The target is the CRISPR type III-B/RAMP module-associated protein Cmr5 from Chloroflexota.

Target sequence: MNPEQNLDYLAAKHAQKTVEAGLDENLITKTLGVLQENGVYACFLYLMANNSSTAVDQILDMLKEKAFGFNPPPRTDTDATDTDALEFATYITADLQRLLLAKECLEQMLIYARYGAKAADKQ

Starting minibinder: RARRIFLLFIAVMLRQFKDDPDLREELEEARRFFEENPGLSDEEVARRGARHAKEFEERVIERSQQ

Every binding outcome here is a prediction drawn from computed structures of the complex, and none is measured.

The starting design serves as the current lead, and the first mutant makes the swap Phe17→Tyr in its first helix, where the ring rests against the target's Thr90 and Ala94. Predicted affinity is about the same, so the swap is not kept. Tyrosine only grazes those residues, and its hydroxyl seems to add little.

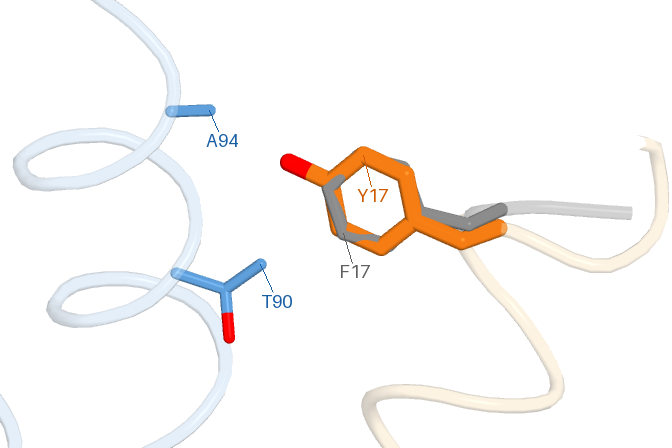
Phe17→Tyr beside Thr90 and Ala94, with the old side chain in gray, the new one in orange and target residues in blue. In every panel, a dashed line is a polar contact in that particular model; some don't hold up in repeat predictions, and the text doesn't count them.

The next mutant combines Phe17→Tyr with Arg1→Asn at the binder's N-terminus, where arginine just brushes the target's Ala49. It ranks better and becomes the current lead, carrying both swaps forward. Asn1 lies against Ala49 and hydrogen-bonds to the target's Asn51 and the backbone of Met48 and Ala49. Since Tyr17 alone made little difference, the gain probably comes from this short amide securing the end of the chain.

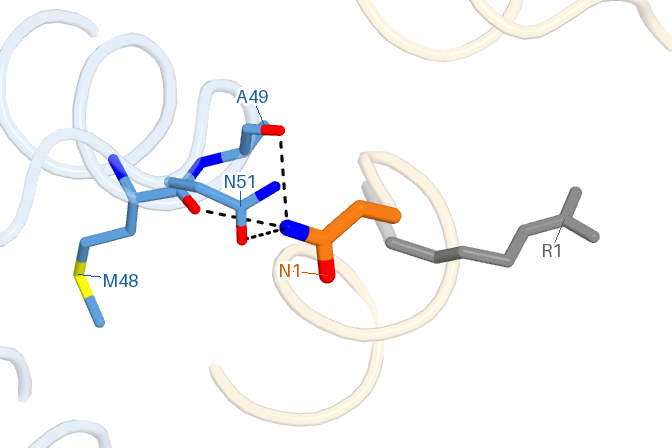
Arg1→Asn with the target's Met48, Ala49 and Asn51.

Val12→Ile and Met13→Gln alter neighbors in the first helix. The valine contacts the target's Leu86 and Glu87, and the methionine its Tyr41 and Thr90. Predicted affinity decreases. Ile12 keeps Leu86 but loses Glu87, while Gln13 hydrogen-bonds to methionine's former partners. Those bonds may not repay the loss of nonpolar packing, though either swap could be responsible.

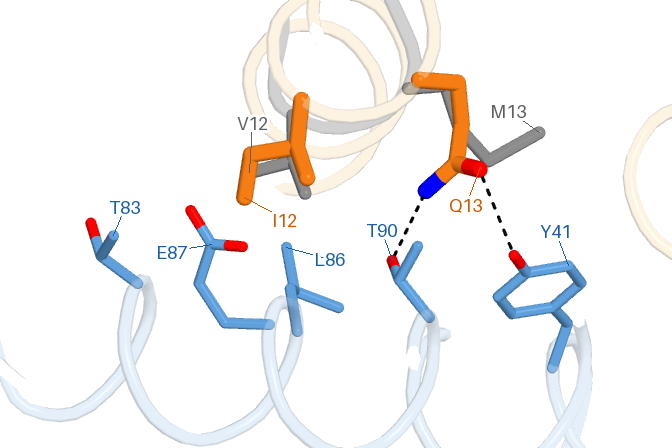
Val12→Ile and Met13→Gln near the target's Tyr41, Leu86, Glu87 and Thr90.

Near the end of the third helix come Arg63→Tyr and Ser64→Gln. The arginine has no lasting contact with the target, and the serine skims its Ala94 and Leu96. The pair is predicted to be harmless, but the lead stays. Tyr63 finds no partner either, whereas Gln64 hydrogen-bonds to the target backbone at Thr93, Ala94 and Leu96. Such bonds at an exposed edge may merely replace bonds to water.

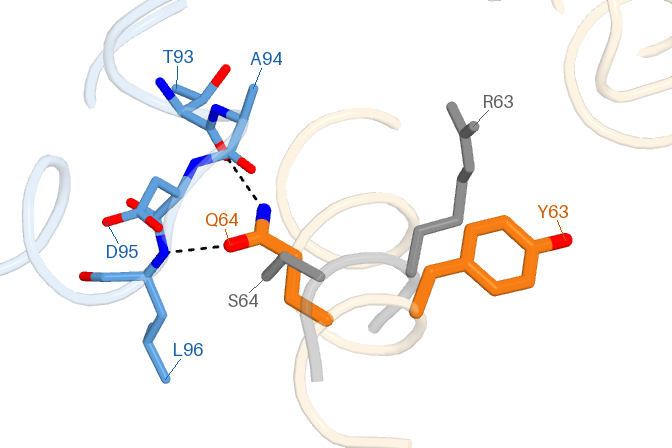
Arg63→Tyr and Ser64→Gln with target residues Thr93 through Leu96.

Glu57→Val replaces a third-helix side chain that lies along the target's Gly39, Val40 and Tyr41 and hydrogen-bonds to the backbone of the latter two. Predicted affinity is far lower. Valine retains only contact with Tyr41, and the binder's Ala53 and Phe56 lose touch with that ring. Backbone NH groups at the start of a helix favor a carboxylate, so glutamate probably supplies an anchor that valine cannot.

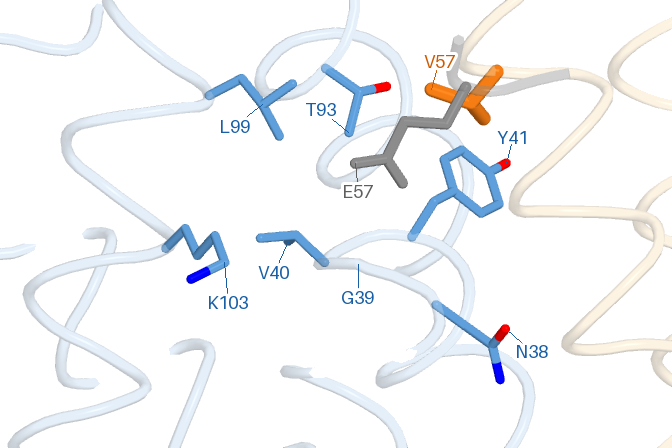
Glu57→Val near the target's Gly39, Val40 and Tyr41.

Glu57→Asp shortens the same side chain, and is joined by Val12→Ser at the binder's contact with target Leu86 and Glu87. This mutant ranks far worse, and the model cannot place it reliably on the target. Shorter reach at 57 and a polar group at 12 are both plausible causes.

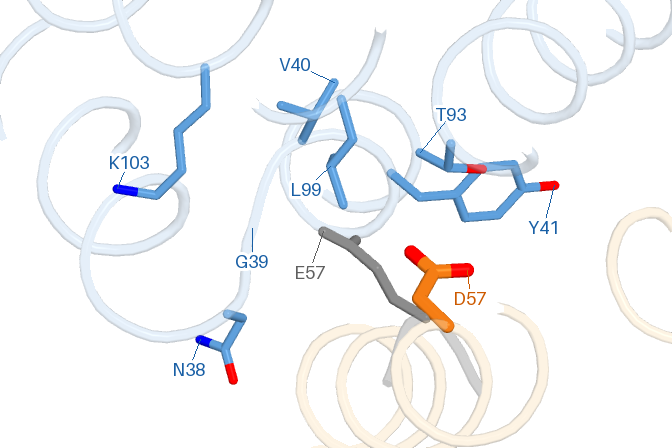
Glu57→Asp with the target's Gly39, Val40 and Tyr41.

Phe9→Ile changes a first-helix ring nestled among the target's Tyr41, Leu45 and Leu86. Predicted affinity decreases sharply, and no dependable binding arrangement emerges. Isoleucine is also hydrophobic, but its smaller, branched shape likely fills this site poorly.

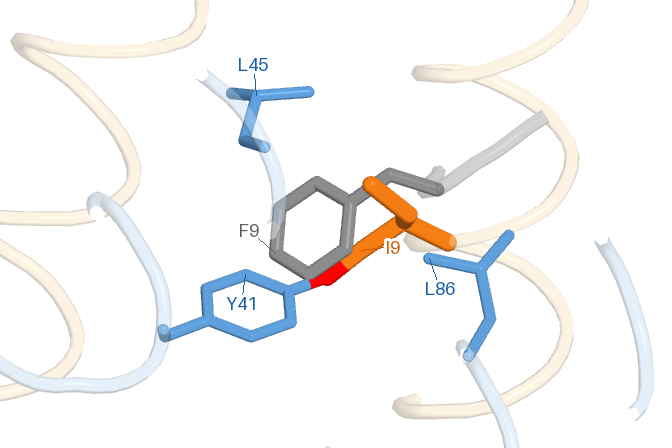
Phe9→Ile among the target's Tyr41, Leu45 and Leu86.

Another mutant pairs Asn1→Tyr with Val60→Leu. The asparagine hydrogen-bonds to the target's Met48, Ala49 and Asn51, while the third-helix valine lightly meets its Tyr41, Thr93 and Ala94. Together the swaps are predicted to be very harmful. Tyr1 forms none of those bonds, Leu60 reaches the target's Asp95 and Leu99, and the binder's Phe56 and Ile61 lose their contacts with Tyr41 and Leu99, respectively. The cause could be the missing bonds, crowding by leucine, or both.

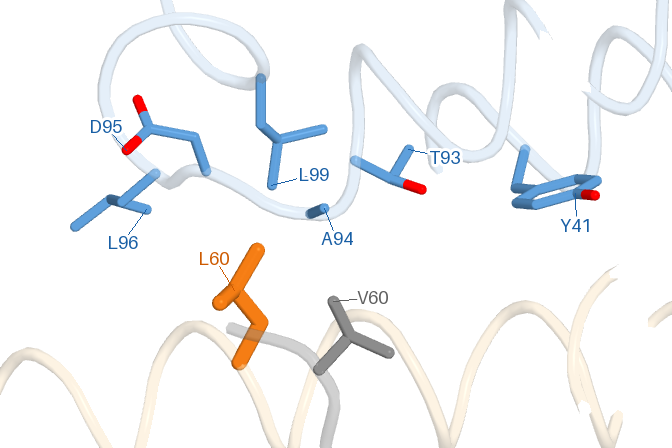
Val60→Leu near the target's Thr93, Ala94, Asp95 and Leu99.

Phe9→Leu puts a different aliphatic side chain in place of the ring that meets target Tyr41, Leu45 and Leu86. Predicted affinity is much lower. Leucine reaches the same partners, although the binder's Met13 loses the target's Thr90. Touching the same residues is apparently not enough, and phenylalanine's broad, flat face probably matters.

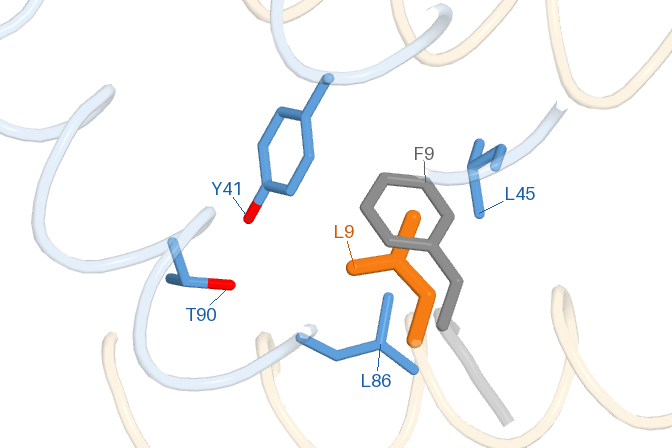
Phe9→Leu with the target's Tyr41, Leu45, Leu86 and Thr90.

Ala46→Val enlarges a third-helix residue that has no persistent contact with the target. The mutant ranks about level with the lead and is set aside. Valine only brushes the target's Tyr46 and Ala49, presumably burying too little surface to count.

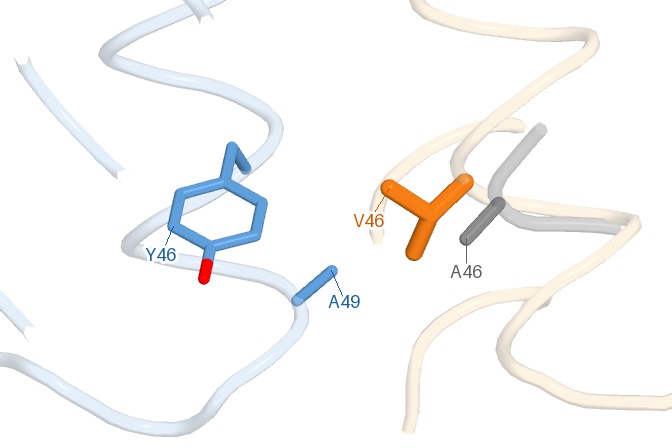
Binder Ala46→Val beside the target's Tyr46 and Ala49.

Phe9→Tyr adds a hydroxyl to the ring among target Tyr41, Leu45 and Leu86, while Arg15→Leu replaces the first-helix residue that forms a salt bridge with target Glu87. Predicted affinity decreases steeply, and the modelled placement is too uncertain to read contacts from. A buried hydroxyl and a lost charge pair could each be costly, so neither swap can be singled out.

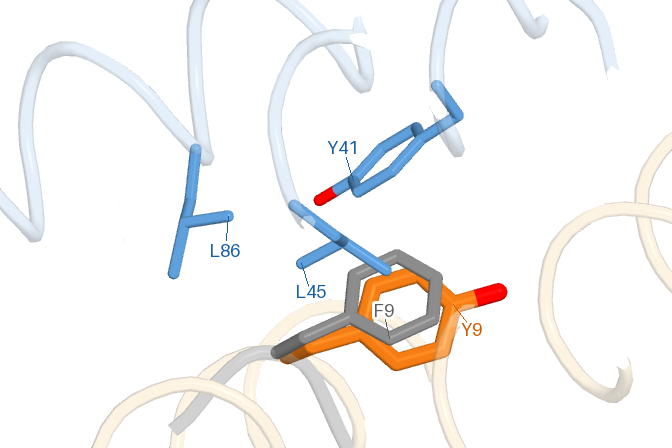
Phe9→Tyr near the target's Tyr41, Leu45 and Leu86.

Phe56→Ile and Glu57→Asp change adjacent third-helix residues. Both lean on the target's Tyr41, and the glutamate also bonds to the backbone there and at Val40. The mutant ranks worse. Ile56 makes no stable contact, and Asp57 keeps the bond to Val40 and touches target Leu99 but lets go of Tyr41. A weaker hold on that tyrosine, through either swap, is the likely cost.

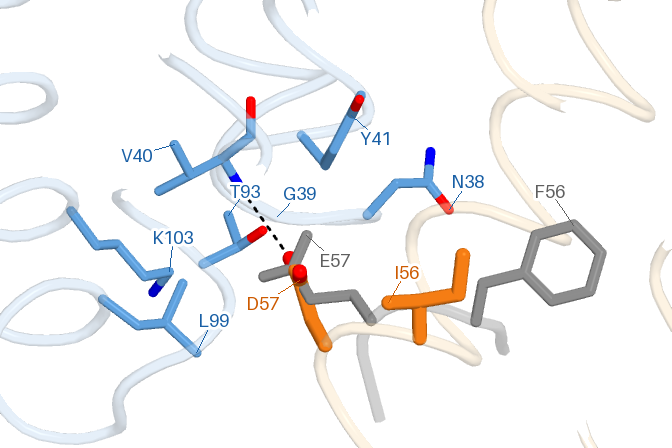
Phe56→Ile and Glu57→Asp around the target's Val40, Tyr41 and Leu99.

Leu8→Pro replaces a first-helix contact with the target's Asp82 and Leu86, and Ala50→Asp a faint third-helix contact with its Asn38 and Ala42. The combination is predicted to be very harmful and yields no trustworthy complex. Proline may disrupt the helix, and aspartate may bury an unpaired charge, but their effects cannot be separated.

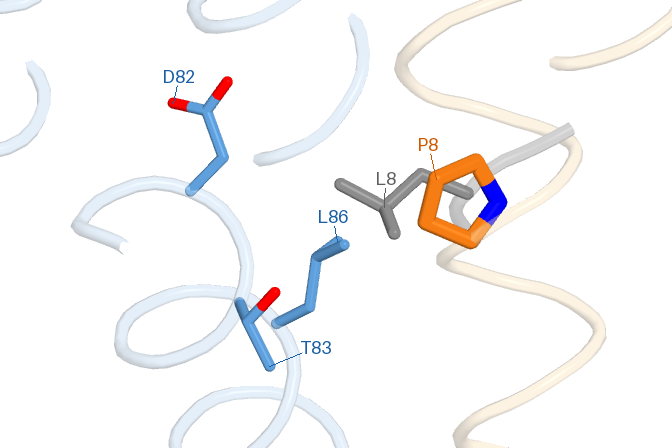
Leu8→Pro near the target's Asp82, Thr83 and Leu86.

Ser64→Gln now comes alone, replacing the serine that skims target Ala94 and Leu96. Predicted affinity is essentially unchanged, and the lead keeps its serine. Glutamine hydrogen-bonds along the target backbone from Thr93 to Leu96, again suggesting that extra bonds at this edge are worth little.

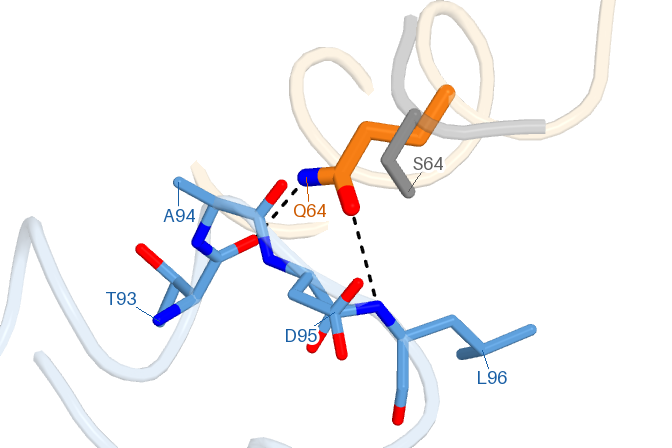
Ser64→Gln alongside the target's Thr93, Ala94, Asp95 and Leu96.

Phe6→Tyr modifies a first-helix ring resting on the target's Leu45. The swap is predicted to be harmless, without displacing the lead. Tyrosine meets Leu45 more lightly, and small gains and losses elsewhere in the interface may cancel.

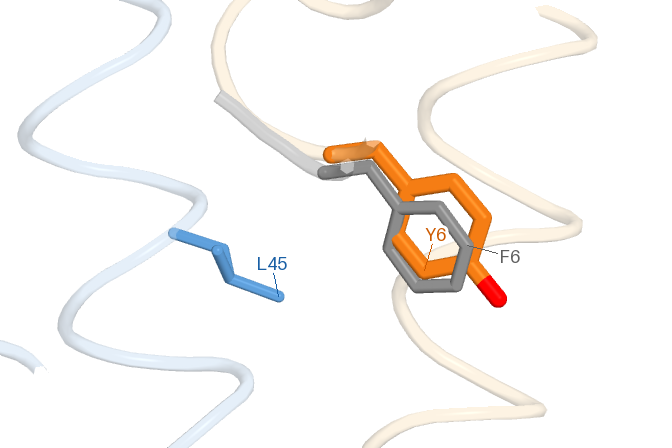
Phe6→Tyr next to the target's Leu45.

Ala50→Leu extends the small third-helix side chain that grazes target Asn38 and Ala42. Predicted affinity increases, and this mutant becomes the current lead. Leucine settles against the target's Val34, Ala42 and Tyr46, probably filling a hydrophobic space that alanine left open. The gain comes despite some losses, including the bond from the binder's Asn1 to target Met48.

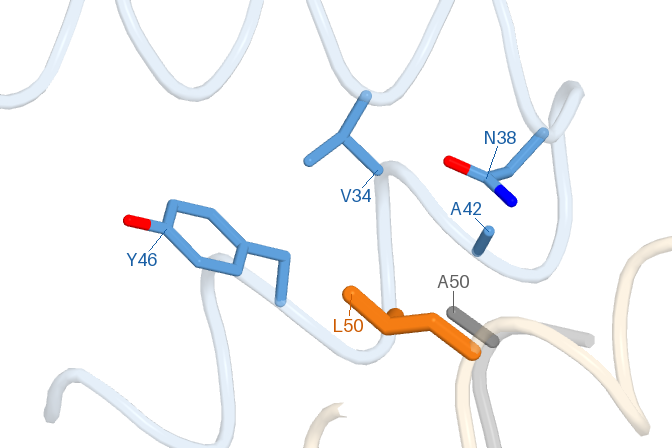
Ala50→Leu with the target's Val34, Asn38, Ala42 and Tyr46.

Ala2→Trp and Val12→Ala both fall in the first helix, where the alanine lightly touches target Ala49 and the valine sits against target Leu86. Against the new lead, the mutant ranks far worse. Trp2 spreads over the target's Leu45, Tyr46 and Ala49, but Ala12 hardly reaches Leu86, and the binder's Leu8 and Met13 lose that residue too. The bulky ring may shift the helix, or the smaller residue at 12 may leave it poorly seated.

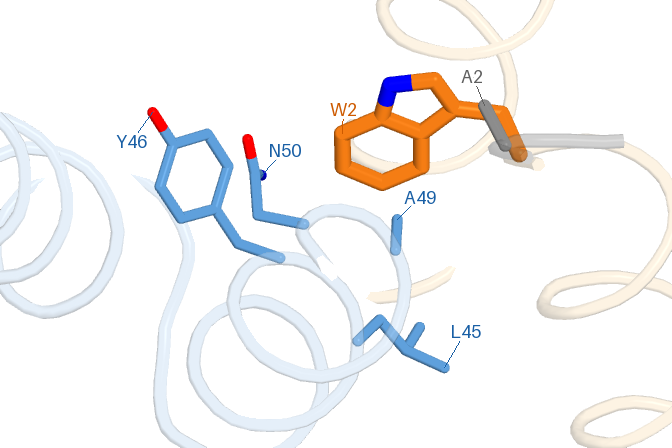
Ala2→Trp near the target's Leu45, Tyr46 and Ala49.

The best design overall carries Arg1→Asn, Phe17→Tyr and Ala50→Leu. It ranks far better than the start, and its interface is predicted with confidence.

Final sequence: NARRIFLLFIAVMLRQYKDDPDLREELEEARRFFEENPGLSDEEVARRGLRHAKEFEERVIERSQQ

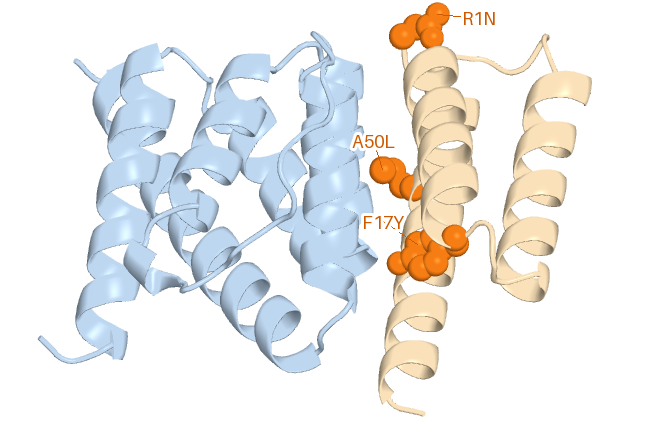
The final complex, with the target in pale blue, the binder in pale orange and side chains that differ from the start as orange spheres.

The predictions favor a binder that grips this target with its first and third helices. The clearest preferences are phenylalanine at binder position 9, against the target's Tyr41, Leu45 and Leu86; glutamate at 57, reaching the target backbone at Val40 and Tyr41; and a larger hydrophobic residue, leucine, at 50, against target Val34, Ala42 and Tyr46. Asparagine at 1 appears helpful, although its contacts are not prominent in the final model.

Around these, the models support keeping the binder's Leu8, Val12 and Met13 on target Leu86, its Phe56 on Tyr41 and its Val60 on Thr93, though these were changed only in pairs of swaps. The salt bridges from binder Arg4 and Arg15 to target Asp82 and Glu87 also persist. Positions 6 and 17 accept either phenylalanine or tyrosine, and the swaps at 46, 63 and 64 make little predicted difference. What the predictions disfavor is an aliphatic replacement for Phe9, the loss of Glu57's backbone bonds and, less certainly, polar groups in the hydrophobic contacts or proline within the first helix.